# Editing a minibinder against an L,D-TPase catalytic domain-containing protein

The target was an L,D-TPase catalytic domain-containing protein from Pseudomonadota.

Target sequence: MRWILTGLFLLLVFPLPSRAAQDVWILIDTSEHRLSVMRKDKVLLTFDNVAIGRYGASRSRMRGDNQTPLGSFQISWVKQHDRFYRFYGINYPNREVADLALSEGRISRQVWENIMNAIESTGLSPQDTSLGGYIGIHGIGKGDQAVHSRFNWTNGCVALTNVQIDQLNPWVKLGTRVVIR

Starting binder sequence: NREEMFKRMRELFEEFMDEREEEFEENNYSEGEIFEALLEFFKENGYTEKDLDDFLQGFDPDDPFFRYQ

Predicted structure:
């Protein structure tokens, strides 16, 4: 007499993705000095007193002009331990930036080709062209709170207070869309 | 030393903003216009543009980011 072992069928329960960072994007309004965490068209969080480049914002910024780039970007690298506390780097210059720069004669076709080839082969744009690089969203680190609250002081990055960047951190991941307008 | 220099530059920055912030708002100064005015004020007080950059960015002259931004 053989016992028939009834196999226990284990239902695999796959956890649903966390919605904290899912489908979230960042809107930076440079004229209002505001950063918003968005899901679709809904505002989840808003930060005021955002500092931008000391020469304002532009679609046609170049290395060293201290302007924040306008456009649509993605978070491409993250430093959780930076001199500015936390740093979320964007994929500047991206294809749209490079295309505009070529069409306006601000870069050569060779520079444009180098940018496009680097993006295609590595997924990362070169940071050392005449368009500049190392642009992102960051805290103030040990910087002066009073300067930050009264003055646009960056070389083109978007700066939050250290408290605000901590509140932003759970929403940000590689690939998070960032619109700077 | 640098710490003492930055303390004095902080005092000058506050003086500048206290004197001129209302003017900047009332006359719709651009970001660049405000910075040029601040730079002129610091130069009149014996500071270089590099001194002002170091003060604003939280001094690190060897940070490669500044060369590439």
């Amino acid at each position: 007499m053989r016992w028939i072992l009834t196999g226990l069928f284990l239902l695999l329960v796959f956890p649903l993705p966390s919605r904290a960072a899912q489908d979230v994007w960042i809107l930076i309004d440079t004229s209002e000095h505001r950063l918003s965490v968005m899901r679709k068209d809904k505002v989840l969080l808003t930060f005021d007193n955002v500092a931008i480049g000391r020469y304002g914002a532009s679609r046609s910024r170049m290395r060293g002009d201290n302007q924040t780039p306008l456009g649509s970007f993605q978070i491409s690298w993250v430093k959780q331990h930076d001199r500015f506390y936390r740093f979320y780097g964007i994929n500047y210059p991206n294809r749209e930036v490079a295309d505009l720069a070529l069409s306006e004669g601000r870069i050569s076709r060779q520079v444009w080709e180098n940018i496009m080839n680097a993006i295609e082969s590595t997924g990362l744009s070169p940071q050392d062209t005449s368009l500049g690089g190392y642009i992102g969203i960051h805290g103030i680190g040990k910087g002066d709170q009073a300067v930050h609250s009264r003055f646009n002081w960056t070389n083109g990055c978007v700066a939050l207070t250290n408290v605000q960047i901590d509140q932003l951190n759970p929403w940000v991941k590689l690939g998070t869309r960032v619109v700077i307008r | 030393n640098r710490e003492e220099m930055f303390k004095r530059m902080r005092e000058l920055f506050e003086e500048f903003m206290d004197e001129r912030e209302e003017e900047f708002e009332e006359n719709n100064y651009s970001e660049g216009e405000i910075f040029e005015a601040l730079l002129e004020f610091f130069k009149e007080n014996g500071y270089t543009e590099k001194d002002l950059d170091d003060f604003l960015q939280g001094f690190d002259p060897d940070d490669p980011f500044f060369r590439y931004q």

Every structure and binding outcome described here was computed rather than measured.

## Step 1: F13L and E31M

The binder was changed by F13L and E31M, and what followed for predicted binding was severe impairment. In the starting design, the binder's Phe13, in helix 1, lay against the target's Val147, Arg150 and Phe151, while Glu31, in helix 2, met the target's Tyr55, Gly56 and Asn152. The edited binder could not be placed reliably on the target, and neither edit could be blamed individually. Both were dropped.

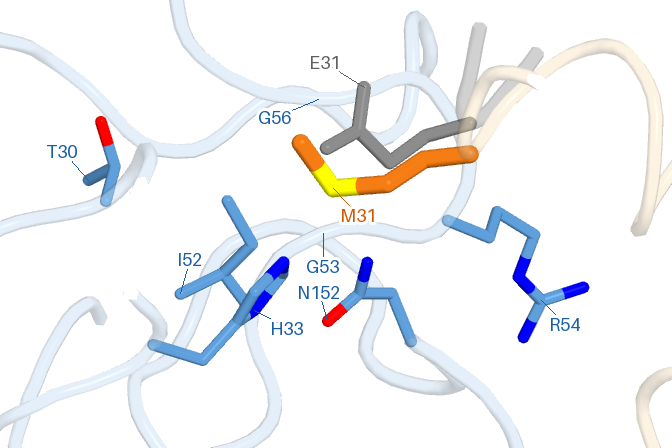
E31M near the target's Gly56 and Asn152, with the old side chain gray, the new one orange and target residues blue. Only one of the repeated predictions is pictured each time, with dashes for its possible hydrogen bonds; some don't hold up in repeat predictions, and the text doesn't count them.

## Step 2: I34D

Consider I34D, which greatly worsened modelled binding. Ile34, in binder helix 2, rested against the target's Phe151. Aspartate still touched that ring, but burying a charge against a nonpolar surface was probably costly. The binder's Asp18 and Glu21 also lost their salt bridges to the target's Arg150. The starting design remained the current lead.

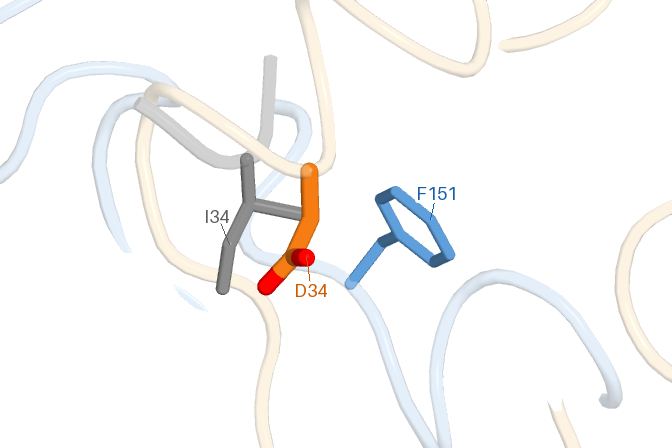
I34D beside the target's Phe151.

## Step 3: R10H

Checked in silico, R10H looked like an upgrade. Arg10, in binder helix 1, had formed a salt bridge with the target's Asp144, and histidine made a hydrogen bond instead. The binder's Phe55 now reached Asp144 too, although its Asp60 lost a salt bridge to the target's Arg83. The shorter side chain may have allowed a closer fit around Asp144. R10H was carried forward in the current lead.

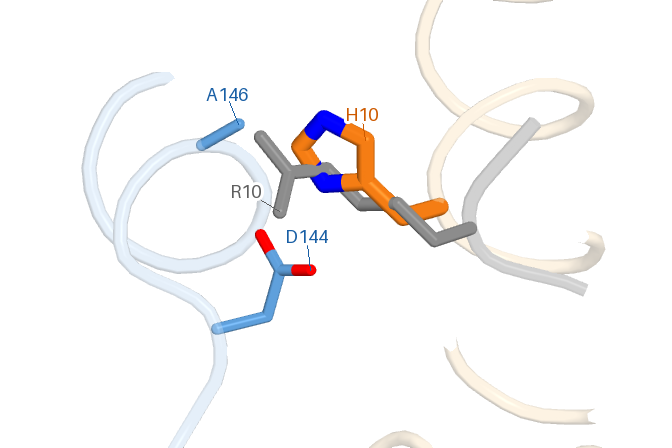
R10H with the target's Asp144 and Ala146.

## Step 4: F13L and Q69M

Together, F13L and Q69M were highly unfavorable for predicted binding. The binder's terminal Gln69 had hydrogen-bonded to the target's Arg61, Asn155 and Tyr134 backbone. Methionine lacked glutamine's polar amide, and leucine offered the target less surface than Phe13. No trustworthy model of the complex emerged to show which change mattered. F13L had now appeared in two poor pairs, which was suggestive but did not isolate it.

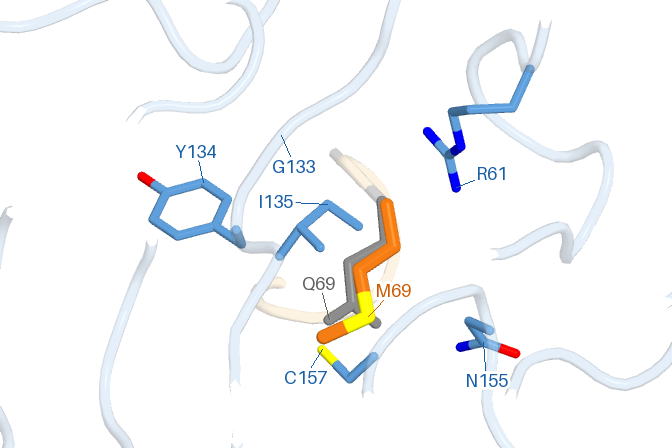
Q69M among the target's Arg61, Tyr134 and Asn155.

## Step 5: F35Y

The F35Y change seemed to do nothing for computed binding. Phe35, in binder helix 2, lay against the target's Arg54, Tyr55 and Phe151, and tyrosine kept the same neighbors. The shared ring apparently did the work, with the hydroxyl merely tolerated. The current lead kept Phe35.

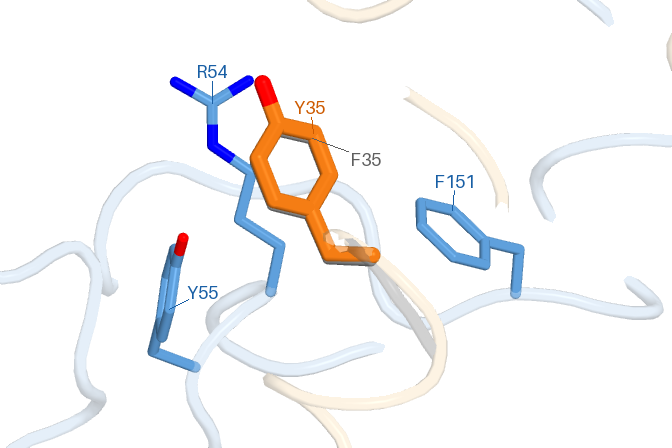
F35Y with the target's Arg54, Tyr55 and Phe151.

## Step 6: Q57A

With Q57A applied, binding was predicted to be reduced. Gln57, in binder helix 3, leaned on the target's Trp153 and hydrogen-bonded to that residue's backbone, while its own backbone bonded to the target's Arg83. Alanine still touched Trp153 but made neither bond. Loss of the side-chain amide was a likely cause, and the edit was discarded.

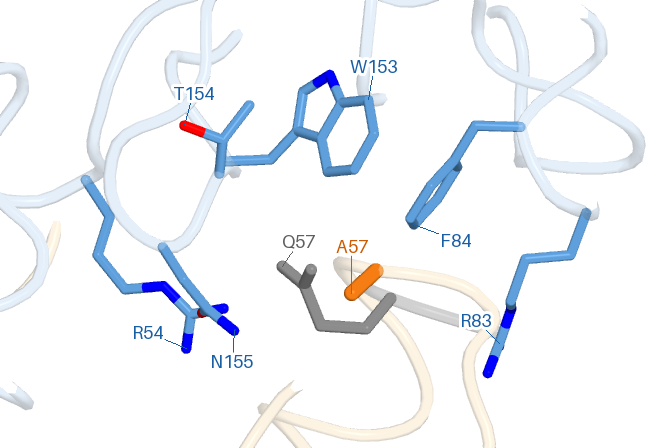
Q57A near the target's Arg83, Trp153 and Asn155.

## Step 7: E31N and F35Y

The binder was changed by E31N and F35Y, with no net effect on predicted binding. Both helix 2 positions kept their target neighbors, and Asn31 added a hydrogen bond to the target's Asn152. Elsewhere, the binder's Phe65 reached the target's Phe87, while the binder's Gln57 lost its backbone bond to Arg83. Gains and losses may have cancelled, and the pair was not adopted.

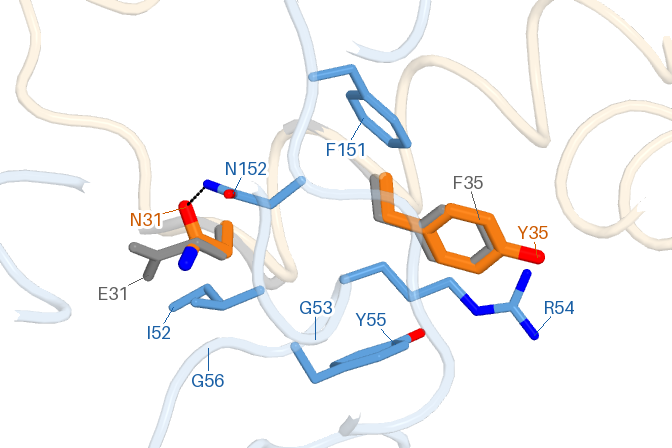
E31N and F35Y with the target's Tyr55, Phe151 and Asn152.

## Step 8: E31Y and F55M

Consider E31Y with F55M, which sharply worsened modelled binding. The binder's Tyr31 hydrogen-bonded to the target's His33 but gave up glutamate's contact with Asn152. In helix 3, Phe55 had covered the target's Asp144 and Val147, whereas methionine found no lasting partner. The binder's Glu14 also came near the like-charged Asp144. Lost packing and repulsion were plausible causes, but the edits could not be separated, and neither was kept.

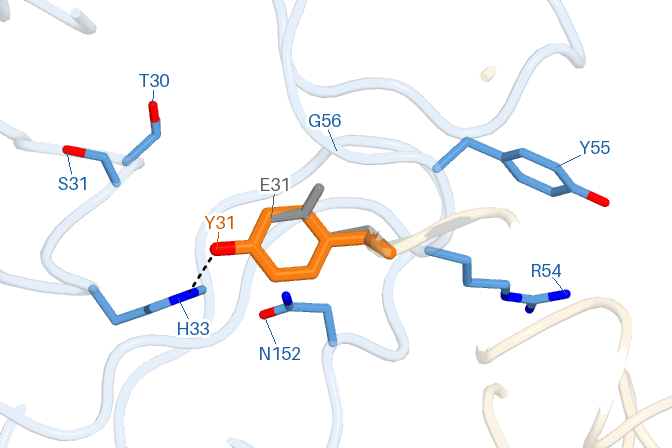
E31Y among the target's His33, Tyr55, Gly56 and Asn152.

## Step 9: F13Y

Checked in silico, F13Y looked like a major downgrade. Tyrosine at this helix 1 position still met the target's Val147 and Phe151 but lost Phe13's contact with Arg150. The same added hydroxyl had been harmless at binder position 35, suggesting that this site had less room for it or less tolerance of polarity. Phe13 stayed.

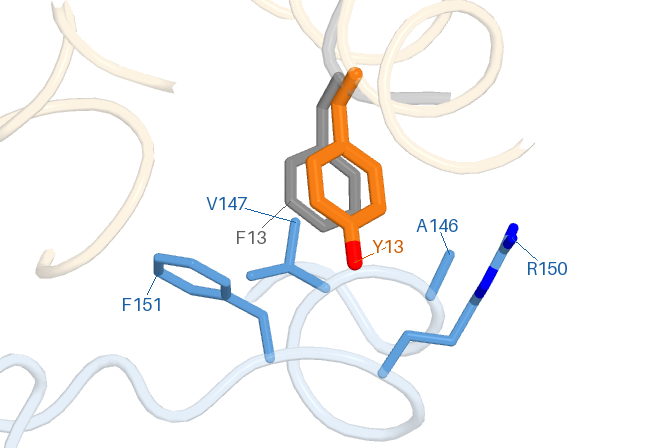
F13Y beside the target's Val147, Arg150 and Phe151.

## Step 10: L56F

L56F was strongly unfavorable for computed binding. Leu56, in binder helix 3, had sat against the target's Phe151. A larger, rigid ring may have crowded that spot, but the variant's placement was too uncertain for contacts to confirm this. The current lead retained leucine.

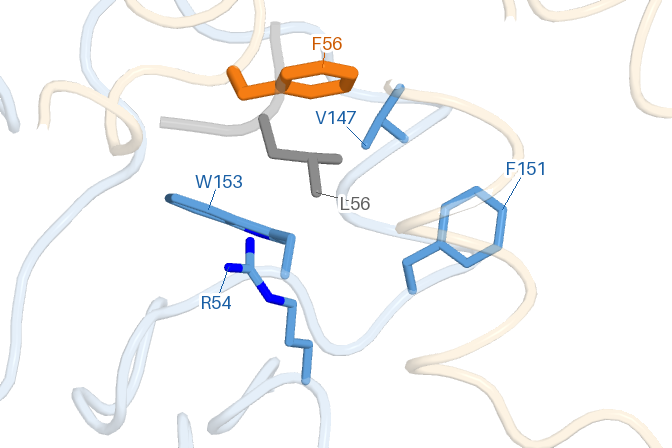
L56F near the target's Val147, Phe151 and Trp153.

## Step 11: E31D

The E31D change seemed to make no difference to predicted binding. The shorter acid in helix 2 still lay against the target's Tyr55 and Gly56, and it traded packing against Asn152 for a hydrogen bond to that residue. Glutamate's full length thus appeared unnecessary. The edit was not carried forward.

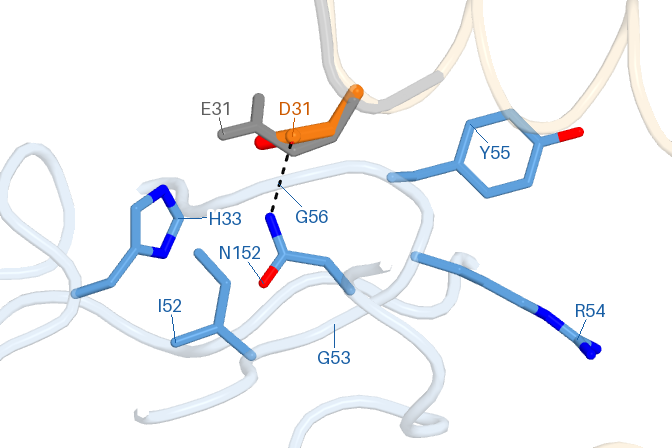
E31D with the target's Tyr55, Gly56 and Asn152.

## Step 12: G32Q

With G32Q applied, binding was expected to be much reduced. Gly32, in binder helix 2, had made a backbone-to-backbone hydrogen bond with the target's Arg54. Glutamine lost it and pressed against the target's Tyr55, which in turn lost its hydrogen bond with the binder's Glu36. Glycine probably permitted a close approach that the long side chain obstructed, and it was retained.

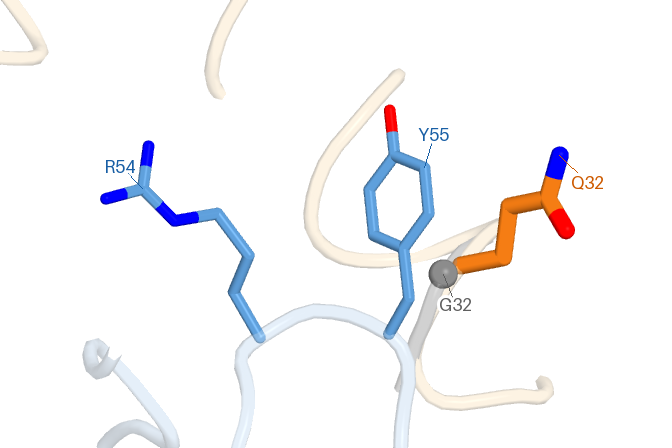
G32Q beside the target's Arg54 and Tyr55.

## Step 13: F13R

The binder was changed by F13R, and what followed was a large impairment of modelled binding. Arginine formed a salt bridge with the target's Asp144 and touched Ala146 and Val147, but abandoned Phe13's contacts with Arg150 and Phe151. The binder's Glu14 and Asp18 also lost salt bridges to Arg150. New charge pairing apparently could not replace the aromatic packing, and the edit was dropped.

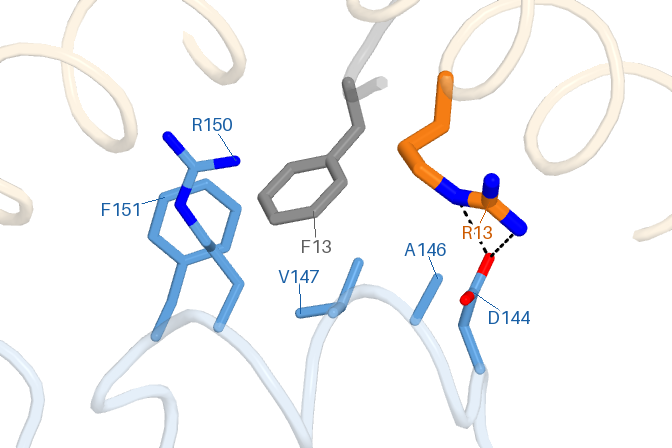
F13R among the target's Asp144, Val147, Arg150 and Phe151.

## Step 14: E31N and P61V

Consider E31N with P61V, which improved predicted binding. The binder's Asn31 kept glutamate's neighbors and again hydrogen-bonded to the target's Asn152. Binder loop position 61 had no persistent target contact as either proline or valine. Nearby, the binder's Leu56, Gln57 and Phe59 gained contacts with the target's Val147, Asn155 and Arg83, respectively, while some other contacts with Arg83 and Tyr134 lapsed.

Replacing proline may have let the loop settle differently. E31N had brought no gain alongside F35Y, but P61V was never tried alone, so the credit belonged to the pair. Both joined R10H in the current lead.

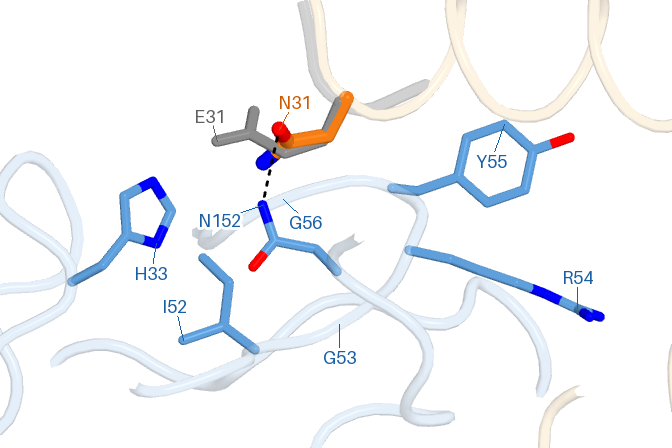
E31N near the target's Tyr55, Gly56 and Asn152.

## Step 15: F59G and R67K

Checked in silico, F59G with R67K looked like a wash. Removing the ring from the binder's loop residue Phe59 left little contact with the target's Arg83, although a new backbone hydrogen bond from the binder's Asp60 may have compensated. In helix 4, both arginine and lysine at position 67 only grazed the target's Arg63. Neither edit was kept.

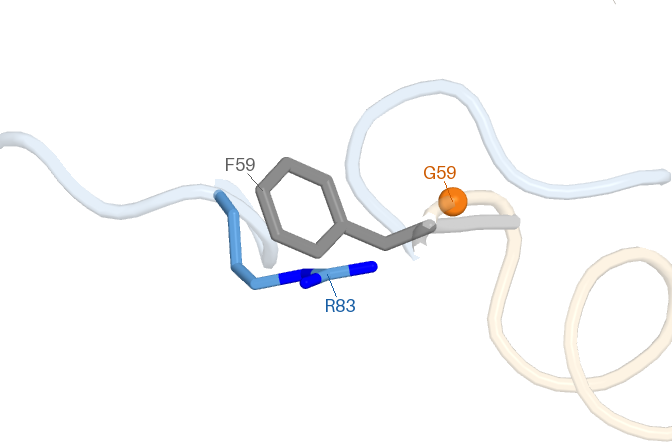
F59G beside the target's Arg83.

## Step 16: F55W

F55W was unfavorable for computed binding. Like phenylalanine, tryptophan in helix 3 rested on the target's Asp144 and Val147, and the binder's Phe59 even gained contact with the target's Phe84. The contacts did not explain the decline, though the bulkier ring may have fitted less comfortably. Phe55 stayed.

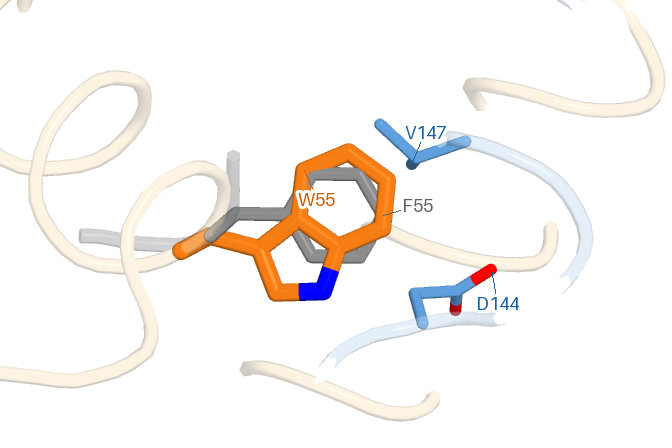
F55W with the target's Asp144 and Val147.

## The resulting design

The best design carried R10H, E31N and P61V. It was predicted to bind better than the starting design, with a confidently modelled interface.

Final binder sequence: NREEMFKRMHELFEEFMDEREEEFEENNYSNGEIFEALLEFFKENGYTEKDLDDFLQGFDVDDPFFRYQ

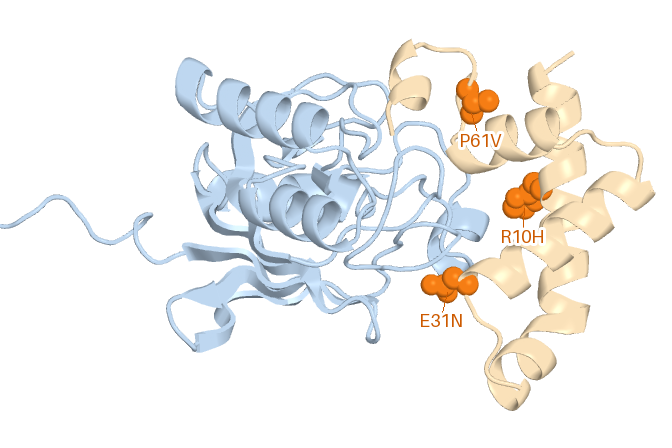
The whole final complex, with the target pale blue, the binder pale orange and side chains differing from the start as orange spheres.

## What this target wanted from a binder

The predictions favored a closely fitted nonpolar surface around the target's Val147 and Phe151, supplied by the binder's Phe13, Ile34, Phe35, Leu38, Phe55 and Leu56. Phenylalanine was the best residue tried at positions 13 and 55, while position 35 also accepted tyrosine.

Around that core, they favored histidine at binder position 10 facing the target's Asp144, glycine at 32 against the target's Arg54, and glutamine at 57 bonding to the target's Trp153. Position 31 accepted glutamate, aspartate or asparagine, doing best as asparagine paired with Val61. Acidic helix 1 residues paired with the target's Arg150, and the binder's Gln69 held a hydrogen-bond network, though none of these was edited alone.

The predictions argued against charge at binder positions 13 and 34, a hydroxyl at 13, added bulk at 32, 55 and 56, and trimming 57 to alanine.